Q: How does a binder grip a helical surface where glutamates and lysines lie among leucines and a methionine? Covering the oily side chains risks taking water from the charged ones, which then need new partners. That is the problem on YusI, an uncharacterized Bacillus subtilis protein.

The target sequence: MSLTFYWYPKCGTCRKAKKWLEEHGKEINEIHIAEQPPSKEELKALYEKSGLDLKKFFNTSGMKYRELNLKEKLYHMSEDEQLELLASDGMLIKRPLTTDGEKVTVGFKEDQFEENWA

The starting nanobody: ELQLVESGGGLVQAGGSLTVSCAASGRLSSDFPMGWSRQAPGKERELVAVILSSGYTVYADTVKGRFTISRDNAKNTLYLQMNSLKPEDTAMYYCAAWGPRPPDGRYWGQGTQVTVSG

Predicted structure:
């Protein structure tokens, strides 16, 4: 089954995740997260299926997260507003974002990938 | 096709004020945010301010308290009021709107130059 893989090609973590998927024979549909970020509605569906706090979807180590002082601002935003903001700039989204439509992982950890995608 | 045209830039003395505007035409969904980015010579483009469909605003720390973003949905126009301007605010200012993917992707205007002299 094909996995949807939102990534940023210059991101080392993303490249590690892509290599892992290819080595495990996974078919991936690669999407450049900054050029074609998931829509607000796609993000909402992923968030709801993930079981994760919405904060986990933010690239907290990213320059844009810091420049907008989102650590403080997110506290005051509704989930709908946070999803809208994530959809507005794919560089705000933690990458890679990997899904088969039912499960989702955010970022790359080998044990999580083995549990979800192996 | 969404088109964005910025205007209102110019030369202003430090400490002064200036309003730039962005006229949008074509398909613009009220469900998507709009924003302002800027690019100074030799620097990367940085996000300055975002206004969400709810009216919630987010600002870069470098402009917090000095800049105000607003939109007039009836006129399809986005504004950035810039007060207490500093030479560091000198940049090409770009209006942005985020549309659904594909084919619309992200939209940028051609920019309007703001120059702040000390």
């Amino acid at each position: 089954m094909s996995l949807t893989f939102y990534w940023y090609p210059k991101c080392g973590t993303c490249r590690k995740a892509k290599k892992w998927l290819e080595e495990h024979g996974k078919e991936i549909n690669e999407i450049h997260i900054a050029e074609q970020p998931p829509s607000k509605e796609e993000l909402k569906a992923l968030y709801e299926k993930s079981g994760l706090d919405l904060k986990k979807f933010f690239n907290t180590s990213g320059m844009k997260y810091r420049e907008l002082n989102l650590k403080e601002k997110l506290y005051h935003m509704s989930e709908d507003e946070q999803l809208e903001l994530l959809a507005s700039d794919g560089m705000l989204i933690k990458r890679p974002l990997t899904t088969d439509g039912e499960k989702v992982t955010v970022g790359f950890k080998e044990d999580q990938f083995e549990e979800n995608w192996a | 096709e969404l088109q964005l045209v910025e205007s209102g830039g110019g030369l202003v003395q430090a400490g002064g004020s200036l309003t730039v505007s962005c006229a949008a035409s074509g398909r613009l969904s009220s469900d998507f945010p709009m924003g302002w980015s800027r690019q100074a010579p030799g620097k990367e483009r940085e996000l300055v301010a975002v206004i969400l469909s709810s009216g919630y605003t987010v600002y870069a720390d470098t402009v917090k308290g000095r800049f105000t973003i607003s939109r007039d949905n009836a006129k399809n126009t986005l504004y950035l009021q810039m007060n207490s301007l500093k030479p560091e605010d000198t940049a090409m200012y770009y209006c942005a709107a985020w549309g659904p993917r594909p084919p619309d992707g992200r939209y940028w205007g051609q920019g309007t130059q703001v120059t702040v002299s000390g």

A: Every structure and binding outcome here is computed rather than measured. The nanobody starts by leaning on its CDR2 loop: Ser53 and Ser54 hydrogen-bond to target Glu84 and Glu81 respectively, while Leu52, Tyr56 and Val58 supply packing. Each variant is compared with the parent sequence, meaning the best design so far.

Q: Explain briefly how L52F with R101H changes predicted binding.

A: It erodes it severely. In the parent sequence, Leu52 rests against target Glu81 and Glu84, while Arg101 in CDR3 has no lasting partner. The variant cannot be placed reliably, so its contacts cannot say which swap is responsible.

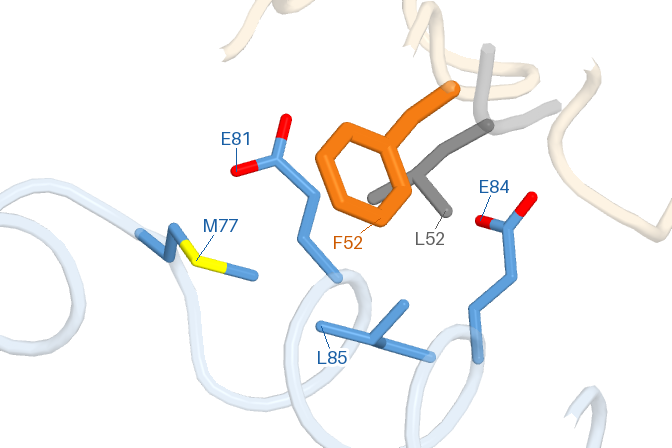
L52F, with the old side chain gray, the new one orange, and target Met77, Glu81, Glu84 and Leu85 blue. In every panel, a dashed line is a polar contact in that particular model; the discussion ignores those that don't recur across predictions.

Q: True or false: F32Y with S53K changes binding very little.

A: False; predicted binding deteriorates. Binder Lys53 keeps the backbone hydrogen bond to target Glu84 but loses serine's side-chain bond. Position 32 in CDR1 only grazes that glutamate either way. The nanobody shifts, and new CDR3 contacts apparently fail to compensate.

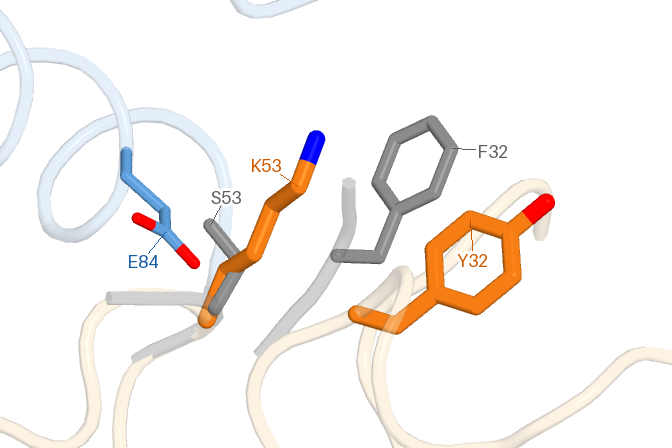
S53K and F32Y beside target Glu84.

Q: I'm worried P33N with R101L might wreck binding. Should I be?

A: Yes, binding is predicted to worsen. Pro33 in CDR1 lies against target Glu84 and Ser88, whereas binder Arg101 holds nothing steadily. Losing the proline ring may matter, but the swaps come together and yield no dependable structure.

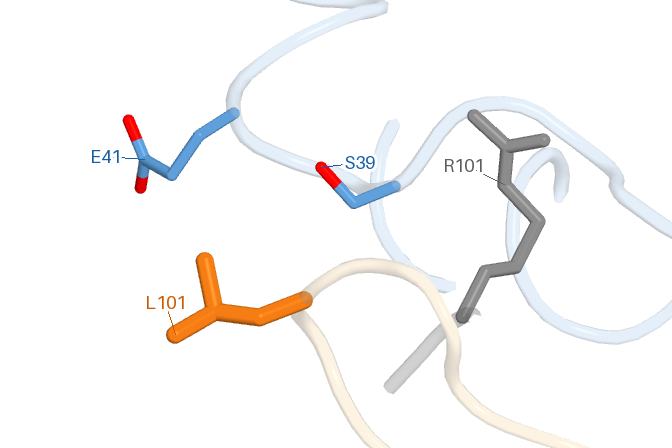
R101L near target Ser39 and Glu41, with the old binder overlaid on the new pose.

Q: Tell me if S53R with R106D compromises binding.

A: Yes, heavily, according to the prediction. The variant gives up the serine that bonds to target Glu84 and reverses a CDR3 charge that only brushes target Ala34. Where the new side chains settle is uncertain.

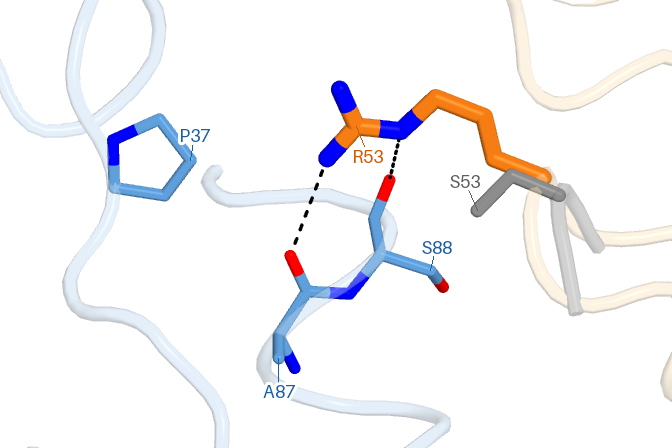
S53R near target Pro37, Ala87 and Ser88, with the old binder overlaid on the new pose.

Q: What does S53P alone do?

A: It sharply erodes predicted binding, leaving no trustworthy pose. Proline lacks both serine's hydroxyl and a backbone NH, and it constrains the loop, so it plausibly dismantles the hydrogen bonding to target Glu84.

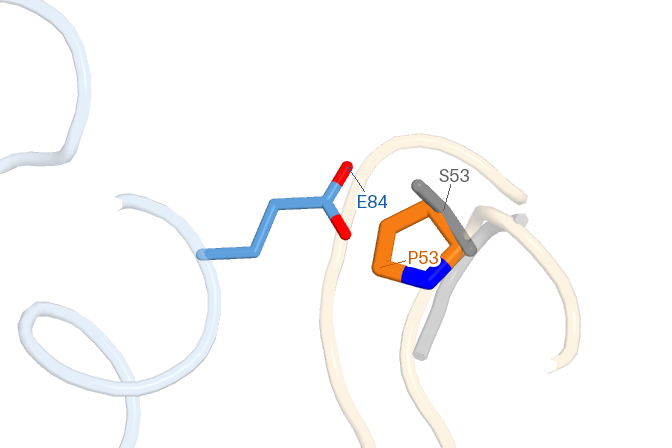
S53P beside target Glu84.

Q: True or false: Y56F with P103E makes little difference.

A: False; predicted binding improves, and both swaps enter the parent sequence. Binder Phe56 keeps tyrosine's packing against target Met77 and Glu81 and adds His76. Position 103 in CDR3 has no stable contact before or after. Dropping the hydroxyl may let the ring sit better, though this pair cannot establish that.

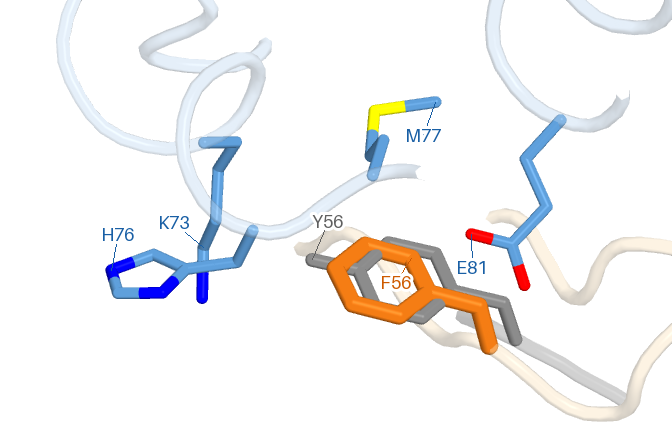
Y56F among target Lys73, His76, Met77 and Glu81.

Q: Should I worry that S53H with S54R might ruin binding?

A: Yes, it is predicted to worsen greatly. Both small binder residues that bond to target Glu84 and Glu81 become bulky, and no convincing arrangement emerges. Offering positive charge to these acids seems a poor substitute for short hydrogen bonds.

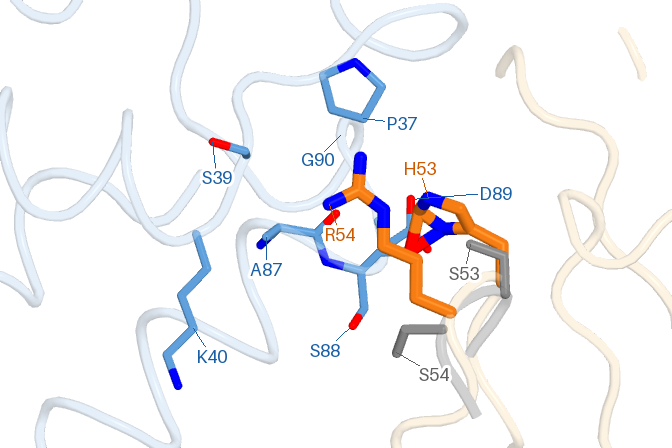
S53H and S54R near target Lys40, Ser88 and Asp89, with the old binder overlaid on the new pose.

Q: Tell me whether F56Y compromises binding.

A: Probably, by the prediction, so Phe56 stays. Restoring the hydroxyl loses the packing against target His76, although binder Asp61 gains a hydrogen bond to target Asn69 and binder Arg106 a salt bridge to target Asp89. This tentatively credits phenylalanine with part of the earlier gain.

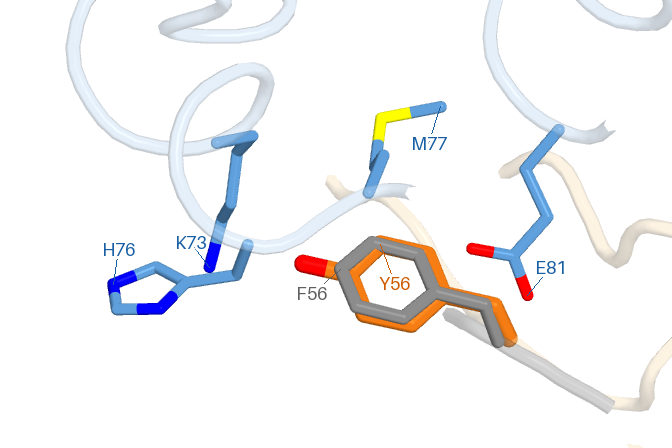
F56Y among target Lys73, His76, Met77 and Glu81.

Q: Explain how S53N changes binding.

A: It probably erodes predicted binding. Binder Asn53 preserves the backbone and side-chain hydrogen bonds to target Glu84 and even adds packing, so the contacts do not explain the decline. The smaller serine may simply fit with less strain.

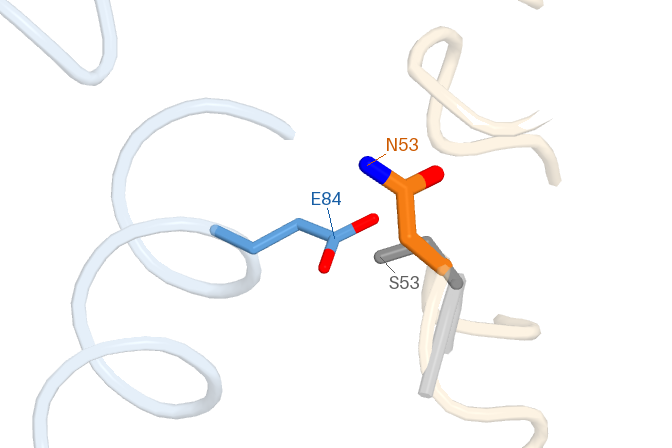
S53N beside target Glu84.

Q: True or false: D31F changes binding very little.

A: True, as modelled, and the swap is not kept. Asp31 in CDR1 only skims target Glu84, and phenylalanine finds no regular partner. Changes elsewhere may cancel: binder Trp98 gains target Pro37, for example, while binder Leu47 leaves target Leu68.

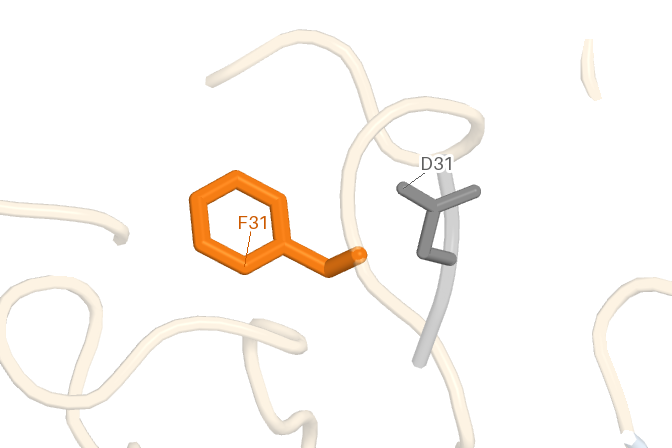
D31F, with the old binder overlaid on the new pose and no target residue close enough to draw.

Q: I'm worried about F32H. Should I be?

A: No, it seems to leave predicted binding alone, and the parent sequence stands. Binder Phe32 leans on target Ser88, whereas histidine just brushes target Glu41 and Glu84. Binder Trp98 trades target Ser88 for Pro37 and Ala87, perhaps compensating, even as binder Phe56 slips off target His76.

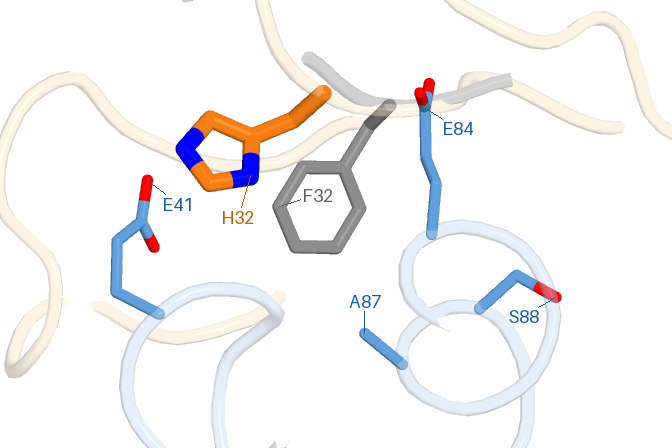
F32H among target Glu41, Glu84, Ala87 and Ser88.

Q: Does S53K with F56N compromise binding?

A: Yes, modelled binding is weaker. Binder Lys53 forms a salt bridge with target Asp80, but loses the side-chain bond to Glu84 and approaches the target's like-charged Lys40. Binder Asn56 hydrogen-bonds to target Glu81 but gives up the ring's packing. Either swap could account for the loss.

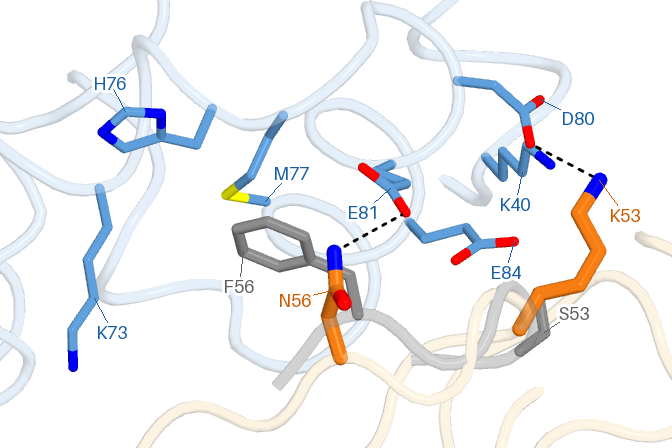
S53K and F56N among target Lys40, His76, Met77, Asp80, Glu81 and Glu84.

Q: Briefly, how does W98L change binding?

A: It is expected to erode it. Trp98 in CDR3 rests on target Ser88, while leucine meets Ala87 instead. Nearby binder residues pick up contacts, but the broad indole ring may cover this spot better than a small branched chain.

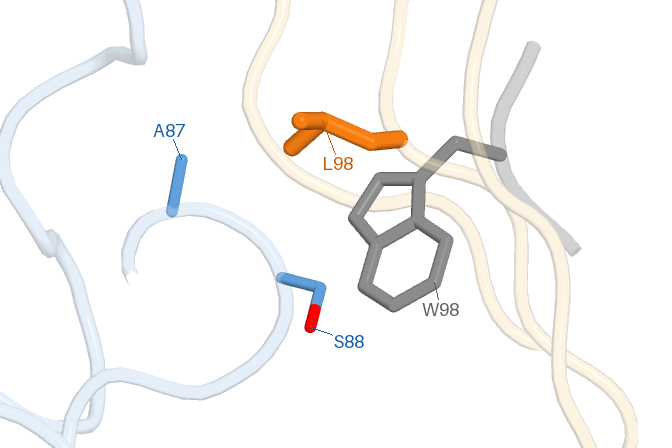
W98L beside target Ala87 and Ser88.

Q: True or false: L52N with W98Y hardly affects binding.

A: False; predicted binding deteriorates drastically, with no reliable placement. The binder leucine lying along target Glu81 and Glu84 turns polar, and the ring over target Ser88 shrinks. Lost packing is a reasonable guess, but the two effects cannot be separated.

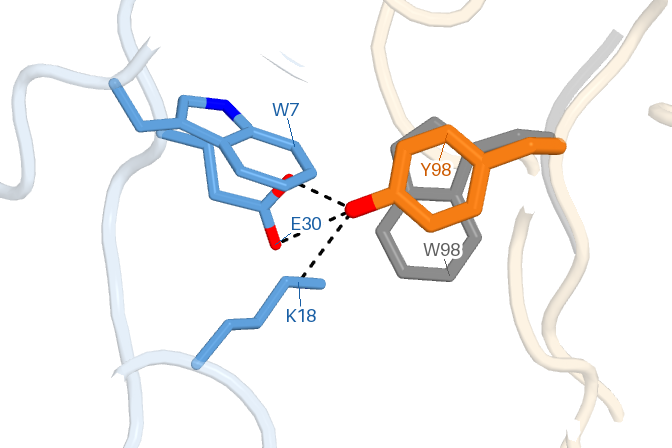
W98Y near target Trp7, Lys18 and Glu30, with the old binder overlaid on the new pose.

Q: Should I fear that F56R wrecks binding?

A: No, predicted binding is about the same, and Phe56 stays. Arginine still packs against target Met77 and Glu81, while its charged tip pairs with Glu81 and it hydrogen-bonds to the His76 backbone. Its long carbon chain and polar bonds together seem to stand in for the ring.

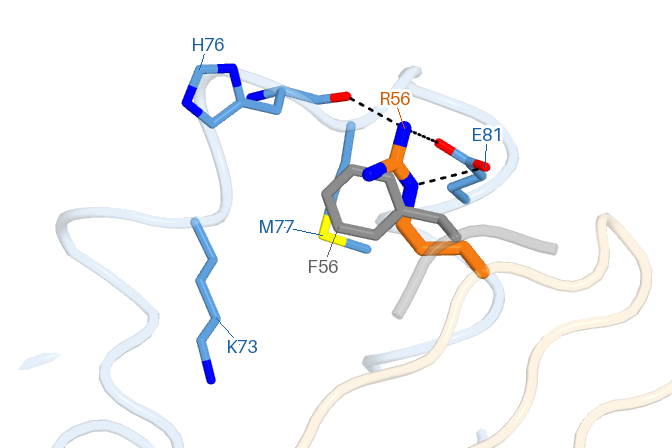
F56R among target Lys73, His76, Met77 and Glu81.

Q: Tell me if V58L compromises binding.

A: It doesn't; it greatly strengthens predicted binding and joins the parent sequence. Binder Val58 packs only against target Leu68, whereas leucine also reaches Leu70, Lys73 and Leu85. One extra carbon apparently lets it fill a hydrophobic patch, burying oily surface without adding a polar group that needs a partner.

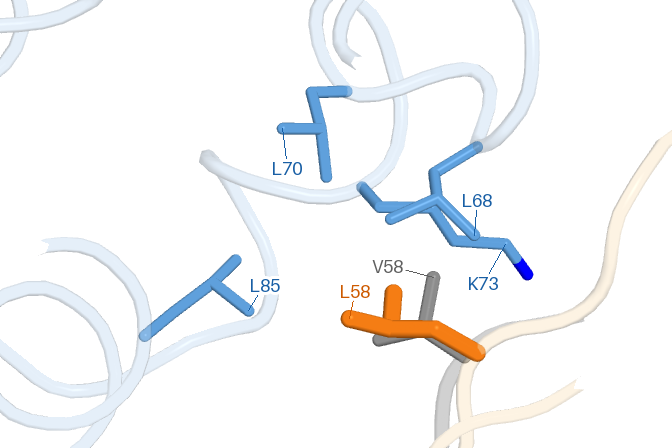
V58L among target Leu68, Leu70, Lys73 and Leu85.

Q: Explain what D31N does.

A: It erodes predicted binding. Either binder residue merely grazes target Glu84, so the local contacts offer no explanation. The cost may be indirect: despite some gains elsewhere, binder Phe32 loses target Ala87 and Ser88, and binder Leu58 loses target Leu68.

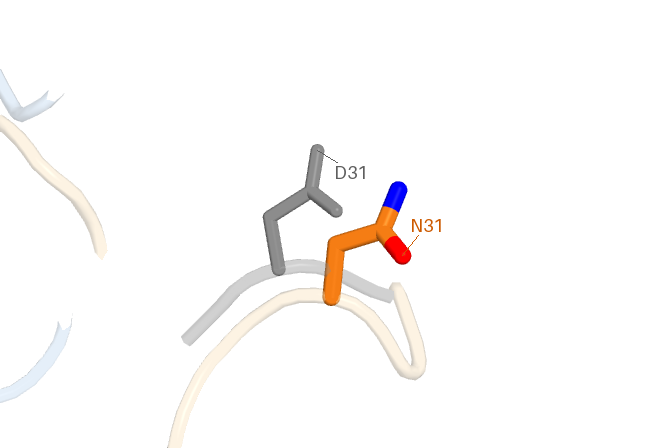
D31N, with no target residue close enough to draw.

Q: True or false: S53R with S54H changes binding very little.

A: False; computed binding deteriorates steeply. The serines' hydrogen bonds to target Glu84 and Glu81 vanish and the nanobody moves, leaving its Arg53 against target Ser88 and its His54 scarcely reaching Glu84. The serine pair seems to hold CDR2 in register.

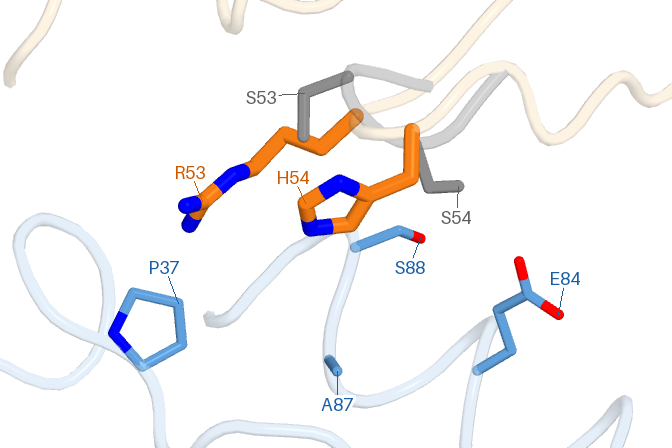
S53R and S54H near target Pro37, Glu84, Ala87 and Ser88, with the old binder overlaid on the new pose.

Q: I'm worried F32Y with F56Y might wreck binding. Should I be?

A: No, the pair is predicted to enhance it, and both swaps are kept. Binder Tyr32 retains target Ala87, trades Ser88 for packing against Lys40, and hydrogen-bonds to that lysine's backbone. Binder Tyr56 holds target His76 and Met77 but lets go of Glu81. The new hydrogen bond is an appealing explanation, but neither swap is isolated in this background.

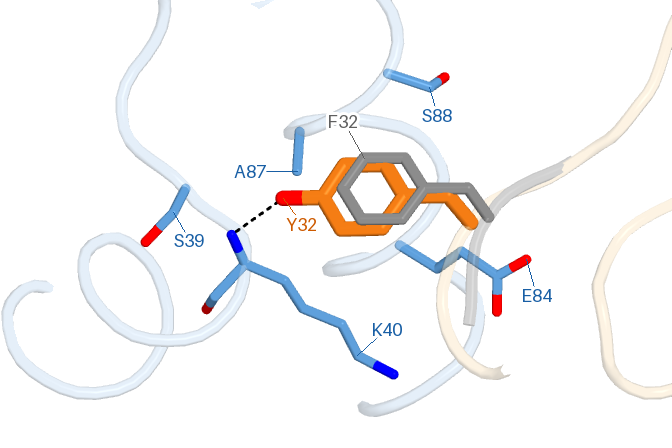
F32Y among target Ser39, Lys40, Glu84, Ala87 and Ser88.

Q: Which design comes out best overall?

A: That last variant, carrying F32Y, V58L and P103E, with position 56 back at tyrosine. It is predicted to bind far better than the starting nanobody, and its interface is modelled with confidence.

Its sequence: ELQLVESGGGLVQAGGSLTVSCAASGRLSSDYPMGWSRQAPGKERELVAVILSSGYTLYADTVKGRFTISRDNAKNTLYLQMNSLKPEDTAMYYCAAWGPRPEDGRYWGQGTQVTVSG

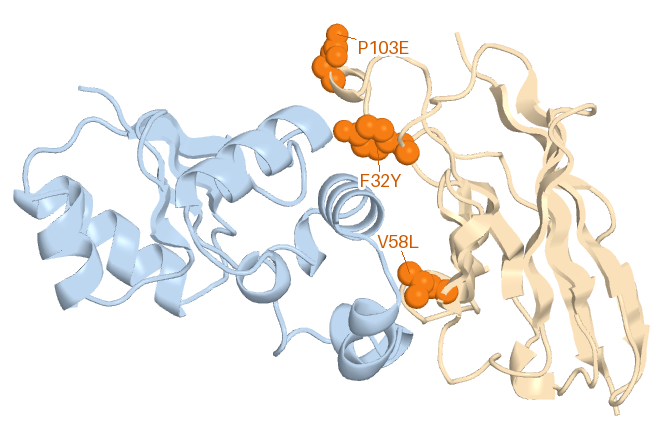
The whole final complex, with the target pale blue, the binder pale orange and side chains that differ from the start as orange spheres.

Q: So what does this target want from a binder?

A: The predictions favor a CDR2 that combines small hydrogen-bond donors with hydrophobic reach. Binder Ser53 and Ser54 partner target Glu84 and Glu81, with binder Leu52 lying alongside. Leucine at binder position 58, the clearest single gain, covers target Leu70, Lys73 and Leu85. Binder position 56 is more permissive: phenylalanine, arginine and, depending on background, tyrosine all serve, apparently by being large enough to reach target His76 and Met77.

Around that core, they favor binder Pro33 and Trp98 against target Ser88, and binder Tyr32 where it can reach the backbone of target Lys40. Binder Glu103 comes along without a demonstrated role.

They disfavor shrinking binder Trp98 to leucine and putting asparagine at position 31, and both variants that replace Leu52 fare badly, though each carries a second swap. Above all, they argue against proline or bulky, basic side chains in place of the serine pair, however inviting the target's glutamates look.